# Side-chain replacements in a minibinder against an OmpA/MotB domain

The site on this OmpA/MotB domain protein from Methylovorus poses a problem of mixed chemistry. A tryptophan sits among acidic helical residues, next to a lysine and a strand bearing isoleucines, so a partner has to accommodate both charged and nonpolar surface.

Target sequence: MYSLFRSTVCYALLAFTLSLTLSACKSTPAAPAQETLRQKQIRTLKEQGFVHTDDGWALSFADKLLFDTNQAVLNDRSRGAVQKVSKALQSVGLDKMRIEGHADATGRESYNVELSEQRAWAVADAFIQSGMPKSGIIVRGMGSQSPVASNATVAGRAENRRVSIIVVTD

Starting 70-residue minibinder: SIEARLERRKRQLKRQIRAASRQQRRAFEVAARSGGRARERAERQIEAAVDTLIGLFGQMRTVYQLMMLL

Predicted complex (target, then binder):
Amino acid sequence: MYSLFRSTVCYALLAFTLSLTLSACKSTPAAPAQETLRQKQIRTLKEQGFVHTDDGWALSFADKLLFDTNQAVLNDRSRGAVQKVSKALQSVGLDKMRIEGHADATGRESYNVELSEQRAWAVADAFIQSGMPKSGIIVRGMGSQSPVASNATVAGRAENRRVSIIVVTD
Amino acid sequence: SIEARLERRKRQLKRQIRAASRQQRRAFEVAARSGGRARERAERQIEAAVDTLIGLFGQMRTVYQLMMLL
């Protein structure tokens, strides 16, 4: 009788502790929704061709792919490509960005700032028309201030003539 | 002359674009450091500035297209 009572109490305590450990082991930590969303955001950025930089995630379009010489009007094909990027960002909740126009170092800097800003706004307008919130977009014409390649070479100048989209993730 | 009028219009648009761009940047900075109603007001100011800038760049595009015809 006494040994049976001790065994029953021990069994009940072991069953209770086992149930607690089984519940803990069976409780799948809810995949952290923010970590899963953040991982999806980073995957989407990489899929769209964004590269991680000190300023955030950056994607650049060469001006020659977007615009005709000395123009700041997207053709239908280029608008479609830009809007596809915008919709991908929206699909994962990335709605805050900086859009920067850049020029090479040739010609007048005042003209380079003006044209680069017009081109950045053309891209921003395409983003907004695809549904990107206006309040999350800031636009800058950078002129030749921030080169990414040598202005001494034809290839370097072509790389510098671009519109960059910079997304900051937290 | 038509050319002189287009150049004056271009200079006017440049001034308006600079003013609206400054408004957008200031409102963006306020929204970034604010919450609640202050953030909502700043966000509406950003939206108004964006609408203005899209319109002004549309007008600038028209001026450049007309200048190319001369």
């Amino acid at each position: 009788m006494y040994s049976l009572f001790r065994s029953t109490v021990c069994y009940a305590l072991l069953a209770f502790t086992l149930s607690l450990t089984l519940s803990a082991c069976k409780s799948t930590p809810a995949a952290p929704a923010q970590e899963t969303l953040r991982q999806k955001q980073i995957r989407t950025l990489k899929e769209q061709g964004f590269v991680h930089t000190d300023d955030g995630w950056a994607l650049s379009f060469a001006d020659k792919l977007l615009f005709d010489t000395n123009q700041a009007v997207l053709n239908d094909r280029s608008r479609g490509a830009v809007q596809k990027v915008s919709k991908a960002l929206q699909s994962v909740g990335l709605d805050k960005m900086r859009i920067e126009g850049h020029a090479d170092a040739t010609g007048r800097e005042s003209y380079n700032v003006e044209l680069s800003e017009q081109r950045a706004w053309a891209v921003a307008d395409a983003f907004i028309q695809s549904g990107m919130p206006k309040s999350g977009i800031i636009v800058r014409g950078m002129g030749s201030q921030s080169p990414v390649a040598s202005n001494a070479t034809v290839a370097g100048r072509a790389e510098n003539r671009r519109v960059s989209i910079i997304v900051v993730t937290d | 002359s038509i050319e002189a009028r287009l150049e004056r219009r271009k200079r006017q648009l440049k001034r308006q674009i600079r003013a609206a761009s400054r408004q957008q940047r200031r409102a963006f900075e306020v929204a970034a450091r604010s919450g609640g109603r202050a953030r909502e007001r700043a966000e509406r100011q950003i939206e108004a500035a964006v609408d203005t800038l899209i319109g002004l760049f549309g007008q600038m595009r028209t001026v450049y297209q007309l200048m190319m015809l001369l």

All structures and outcomes here are computed by structure prediction, and none is measured in an assay.

In the starting model, the binder's first helix places K14 by target E114, Q24 by W121 and the I137 backbone, and F28 against G136 and I138. Its second helix runs from target S135 and K134 across W121 to E117 and Q118. Residues numbered above 70 always belong to the target, and every replacement is in the binder. Each mutant is made from and compared with the incumbent, the best design so far.

## R39E/L53Y

Per the model, binding after R39E/L53Y moves sharply downward. R39 lies near the like-charged target K96, and L53 rests against W121. The mutant cannot be placed reliably. Glutamate should relieve the repulsion, so crowding by tyrosine is a plausible cause, but neither replacement is tested alone.

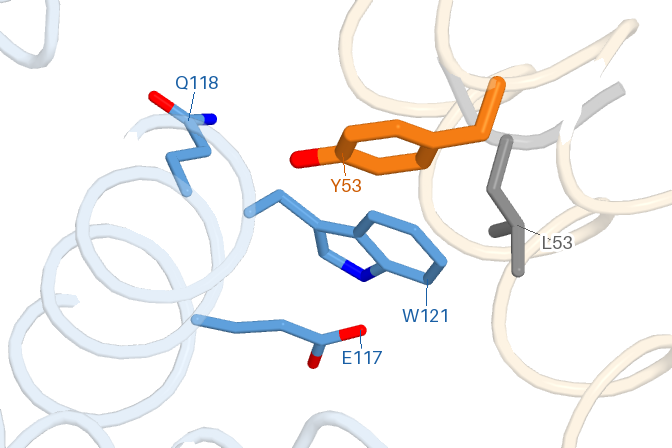
L53Y near target E117, Q118 and W121, with the old side chain gray, the new one orange and target residues blue. Only one of the repeated predictions is pictured each time, with dashes for its possible hydrogen bonds; the text counts only contacts that most of the models share.

## I17F/R25K

With I17F/R25K, the predicted interaction is undermined. Both original residues lie in the first helix and only graze the target, I17 at E117 and R25 at I138. The mutant's placement is uncertain, and such light contacts do not explain the loss.

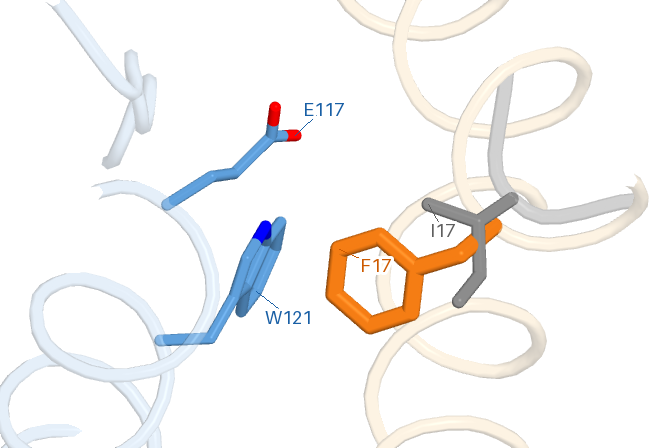
I17F near target E117 and W121.

## I17H

The I17H variant loses predicted affinity. Isoleucine's faint contact with E117 gives way to an unresolved binding geometry. This replacement stands alone, so position 17 matters despite its marginal contact, perhaps because a ring fits there less well than an aliphatic chain.

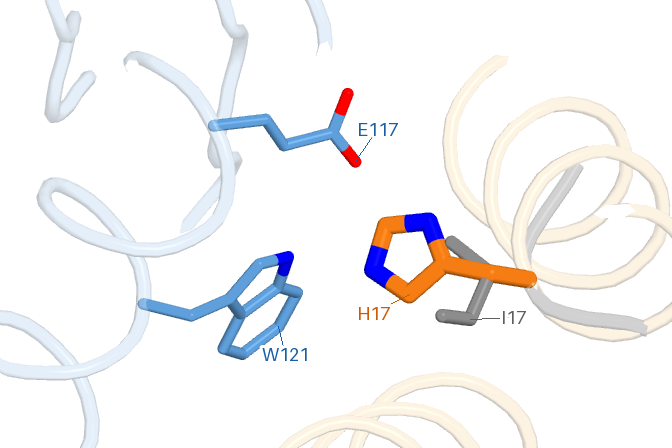
I17H near target E117 and W121.

## F28P/V50T

The modelled interaction with the F28P/V50T variant suffers heavily. F28 covers G136 and I138, while V50 meets W121 and K134, and the mutant finds no dependable pose. Proline tends to disrupt a helix, and threonine adds a hydroxyl to a nonpolar contact. Either could be responsible.

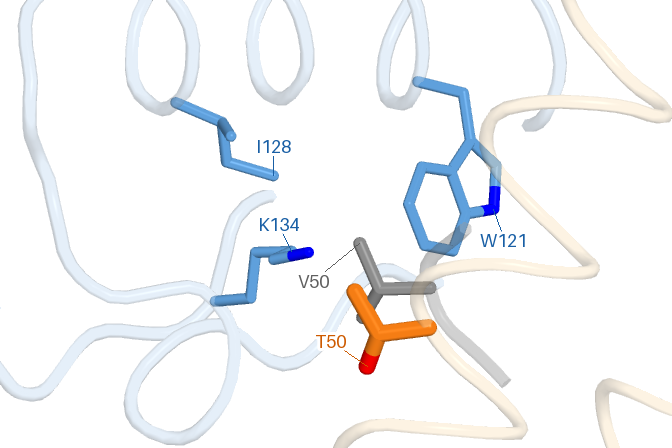
V50T near target W121, I128 and K134.

## K14R/F57Y

Modelling K14R/F57Y suggests enhanced binding. Arginine retains lysine's contact and salt bridge with E114. Tyrosine keeps the ring against E117, Q118 and W121 and adds a hydrogen bond to E117. That bond may help, though the two replacements cannot be separated. This mutant becomes the incumbent.

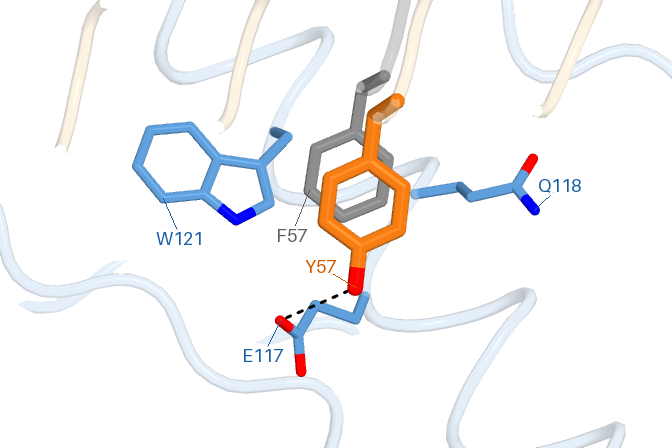
F57Y near target E117, Q118 and W121.

## Y57W

The predicted binding verdict for Y57W is an improvement. Tryptophan gives up the hydrogen bond to E117 but stays against E117, Q118 and W121 and extends to E114. Broader coverage of the target helix apparently outweighs the lost bond. W57 is carried forward.

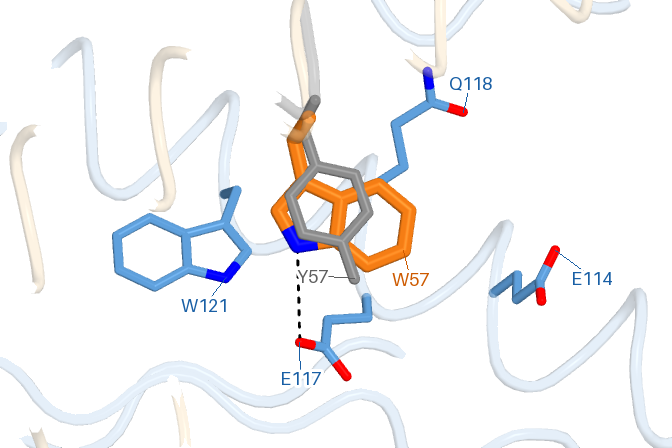
Y57W near target E114, E117, Q118 and W121.

## I46V/R61G

Computed binding after I46V/R61G moves upward. The smaller valine still meets S135. R61 lies against target V73, whereas glycine only brushes Q118, and binder Q24 gains contact with W121. Trimming these side chains may let the binder settle better, though the contacts give no clear cause. Both replacements join the incumbent.

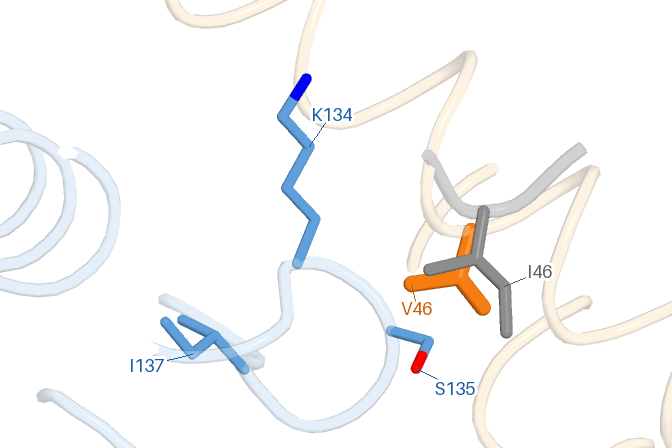
I46V near target K134, S135 and I137.

## F28A/D51E

With F28A/D51E, the modelled interaction is severely undermined. In the incumbent, F28 spans G136, I137 and I138, but alanine hardly reaches I138. Glutamate preserves aspartate's contact and salt bridge with K134. The missing ring is the likelier cause, although it is not isolated.

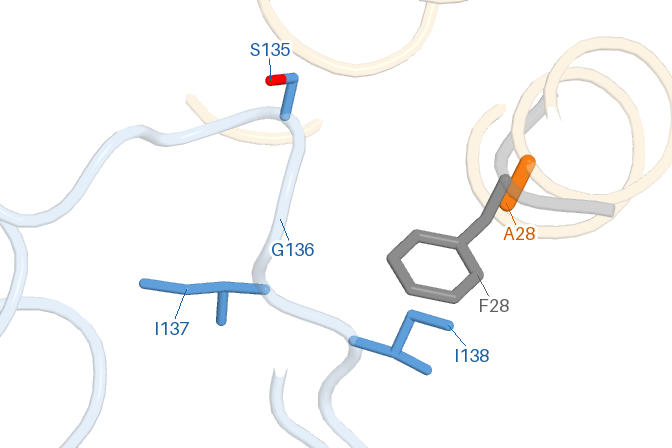
F28A near target S135, G136, I137 and I138.

## R14K/V50L

The R14K/V50L variant loses much of its predicted affinity. R14 pairs with E114 and V50 sits against W121 and K134, but the mutant has no trustworthy pose. Lysine forms the same salt bridge in the starting design, so suspicion falls on leucine, which may be too long for this spot.

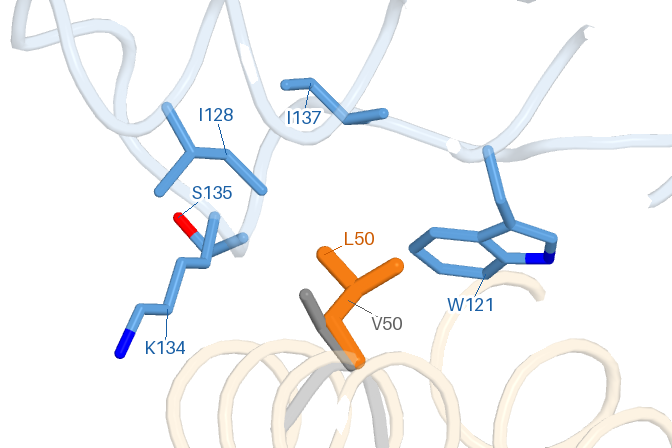
V50L, laid onto the earlier design's pose, near target W121, I128 and K134.

## I54L/Y64S

The predicted interaction with the I54L/Y64S variant benefits. In the incumbent, I54 touches only W121, while leucine also reaches D125. Serine gives up Y64's hydrogen bond to E114 and its contact with Q118, and makes no lasting contact itself. Leucine's shape may fit better, or removing tyrosine may ease the fit near E114. Both replacements are kept.

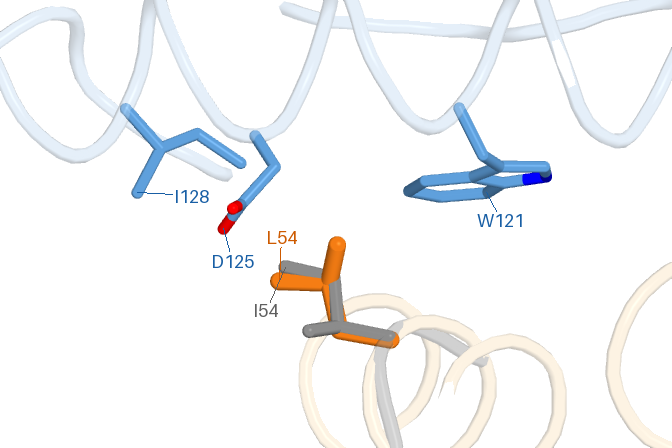
I54L near target W121, D125 and I128.

## Q24D/E43D

In the model, Q24D/E43D appears to impair binding greatly. Q24 lies against W121 and I138 and hydrogen-bonds to the I137 backbone, while E43 meets S135. The mutant cannot be positioned with confidence. Both side chains become shorter, and aspartate at 24 also swaps a hydrogen-bond-donating amide for a charge beside nonpolar groups, a plausible penalty.

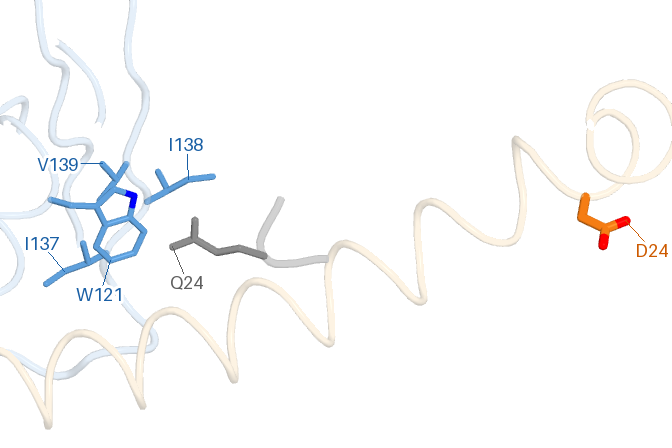
Q24D, laid onto the earlier design's pose, near target W121, I137, I138 and V139.

## E43I/E47R

The computed verdict for E43I/E47R is much worse binding. Isoleucine scarcely reaches S135, which glutamate contacts. Arginine still lies against K134, but now sets a positive charge beside a positive charge. In the other helix, Q24 loses W121 and I138, and F28 loses I137, suggesting a disturbance that spreads across the interface.

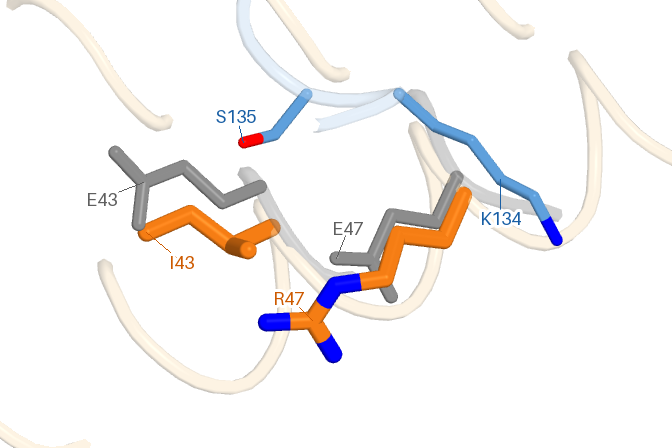
E47R and E43I near target K134 and S135.

## V46I/W57F

Per the model, binding after V46I/W57F moves steeply downward. Both positions return to their starting residues. Isoleucine meets S135 as valine does, while phenylalanine keeps E117, Q118 and W121 but falls short of E114. Binder R14 gains some packing with E114. The loss fits the advantage of the larger ring, though I46 may contribute.

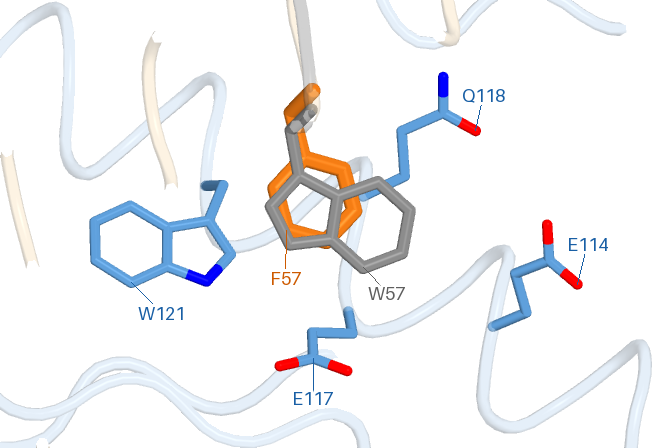
W57F near target E114, E117, Q118 and W121.

## D51F/L54Y

With D51F/L54Y, the predicted interaction is badly undermined. D51 forms a salt bridge with K134, and L54 lies against W121 and D125. No reliable pose emerges. Phenylalanine cannot supply the charge pair, and two bulky rings a helical turn apart may crowd the interface.

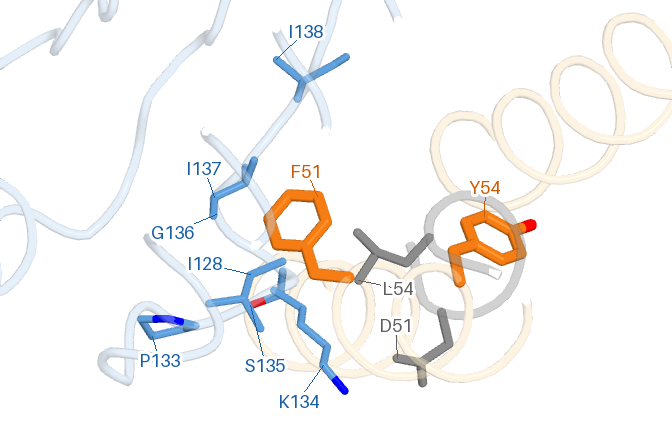
L54Y and D51F, laid onto the earlier design's pose, near target I128, K134, S135 and I137.

## F28Y/L54Q

The F28Y/L54Q variant loses modelled affinity. Tyrosine retains the contacts with G136, I137 and I138 and hydrogen-bonds to the G136 backbone. Glutamine keeps W121 and trades packing against D125 for a hydrogen bond. However, Q24 loses W121, and D51 loses its packing against K134. The new bonds may not repay the cost of taking polar groups out of water.

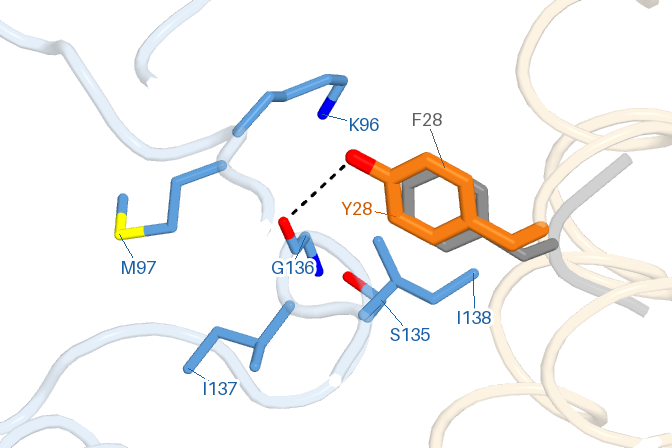
F28Y near target S135, G136, I137 and I138.

## V50A/L53I

The computed interaction with the V50A/L53I variant suffers. Alanine keeps valine's contact with W121 but no longer reaches K134. Isoleucine touches W121 as leucine does, and R14 gains packing with E114. An underfilled position 50 is a reasonable explanation, though the altered branching at 53 could also matter.

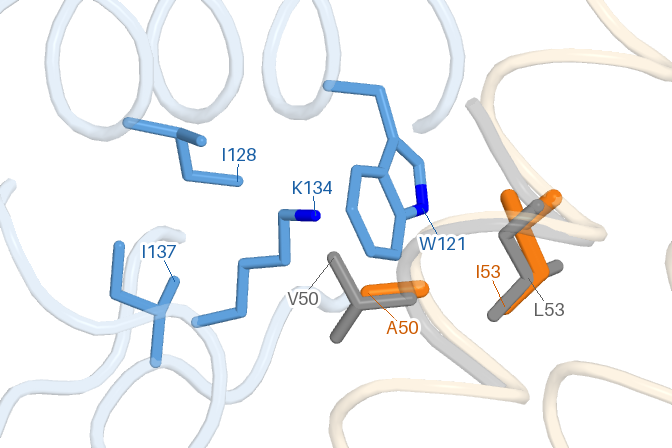
V50A and L53I near target W121, I128, K134 and I137.

## I17Y/L54A

Modelling I17Y/L54A points to strongly impaired binding. I17 only skims E117, whereas L54 covers W121 and D125, and the mutant's pose is uncertain. Alanine removes most of that cover. Tyrosine, like phenylalanine and histidine before it, puts a ring at 17, so both replacements are suspect.

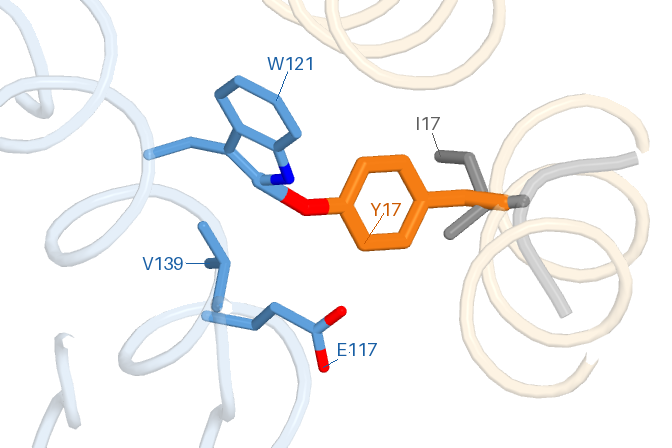
I17Y near target E117, W121 and V139.

## V50E/W57F

The predicted verdict for V50E/W57F is far worse binding. V50 meets W121 and K134, and W57 stretches from E114 to W121, but the mutant has no credible placement. The earlier W57F mutant does keep a pose, which hints that a charge at 50, pressed against W121, is poorly tolerated despite the nearby lysine.

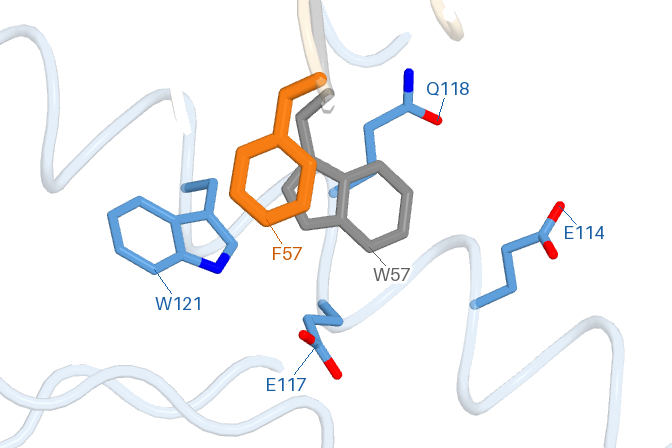
W57F, laid onto the earlier design's pose, near target E114, E117, Q118 and W121.

## W57K

Computed binding after W57K moves far downward. Lysine touches E117 and W121 and forms a salt bridge with E117, but loses tryptophan's contacts with E114 and Q118. This single replacement suggests that even among acidic residues, a broad aromatic face is worth more here than a complementary charge.

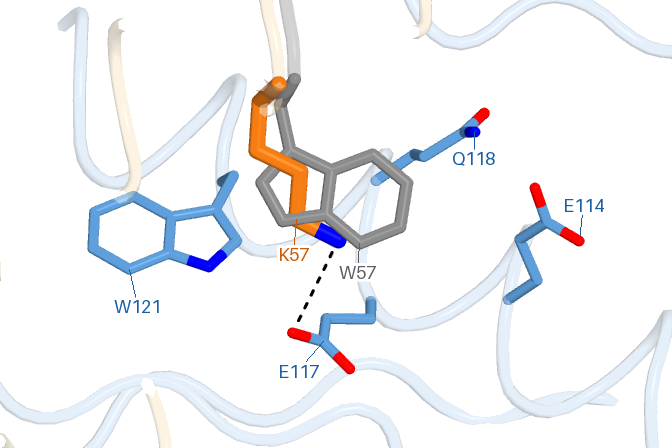
W57K near target E114, E117, Q118 and W121.

## The resulting design

The best design is the incumbent established by I54L/Y64S, carrying K14R/I46V/I54L/F57W/R61G/Y64S relative to the start. It is predicted to bind far better than the starting design, with a confidently modelled interface.

Final sequence: SIEARLERRKRQLRRQIRAASRQQRRAFEVAARSGGRARERAERQVEAAVDTLLGLWGQMGTVSQLMMLL

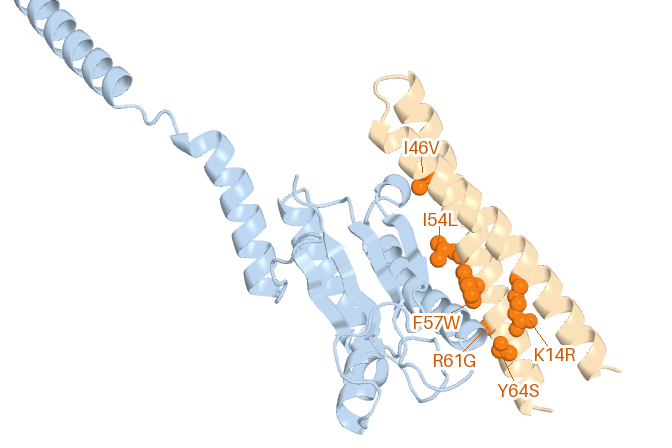
The whole final complex, with the target pale blue, the binder pale orange and side chains that differ from the start as orange spheres.

## What this target wants from a binder

The predictions favor nonpolar cover for target W121, supplied by binder V50, L53, L54 and W57. The clearest preference is at 57, where tryptophan reaches along the helix to E114 and outperforms tyrosine and lysine in single replacements. Positions 50 and 54 appear to suit medium-sized aliphatic chains, although that evidence comes from paired changes.

At the target strand, the models favor Q24, whose amide bonds to the I137 backbone, and a phenylalanine at 28 across G136, I137 and I138, with R25 also against I138. Around this core, R14 pairs with E114, S21 hydrogen-bonds to E117, and D51 pairs with K134. E47 also meets K134, while E43 and V46 meet S135. Small residues suffice at 61 and 64.

The predictions argue against rings at 17 and a smaller side chain at 57. More tentatively, they disfavor removing the ring at 28, placing aspartate at 24, changing the size or polarity of 50 and 54, and giving up the acidic residues facing K134. An added hydrogen bond or salt bridge does not appear to pay here when it comes at the expense of packing.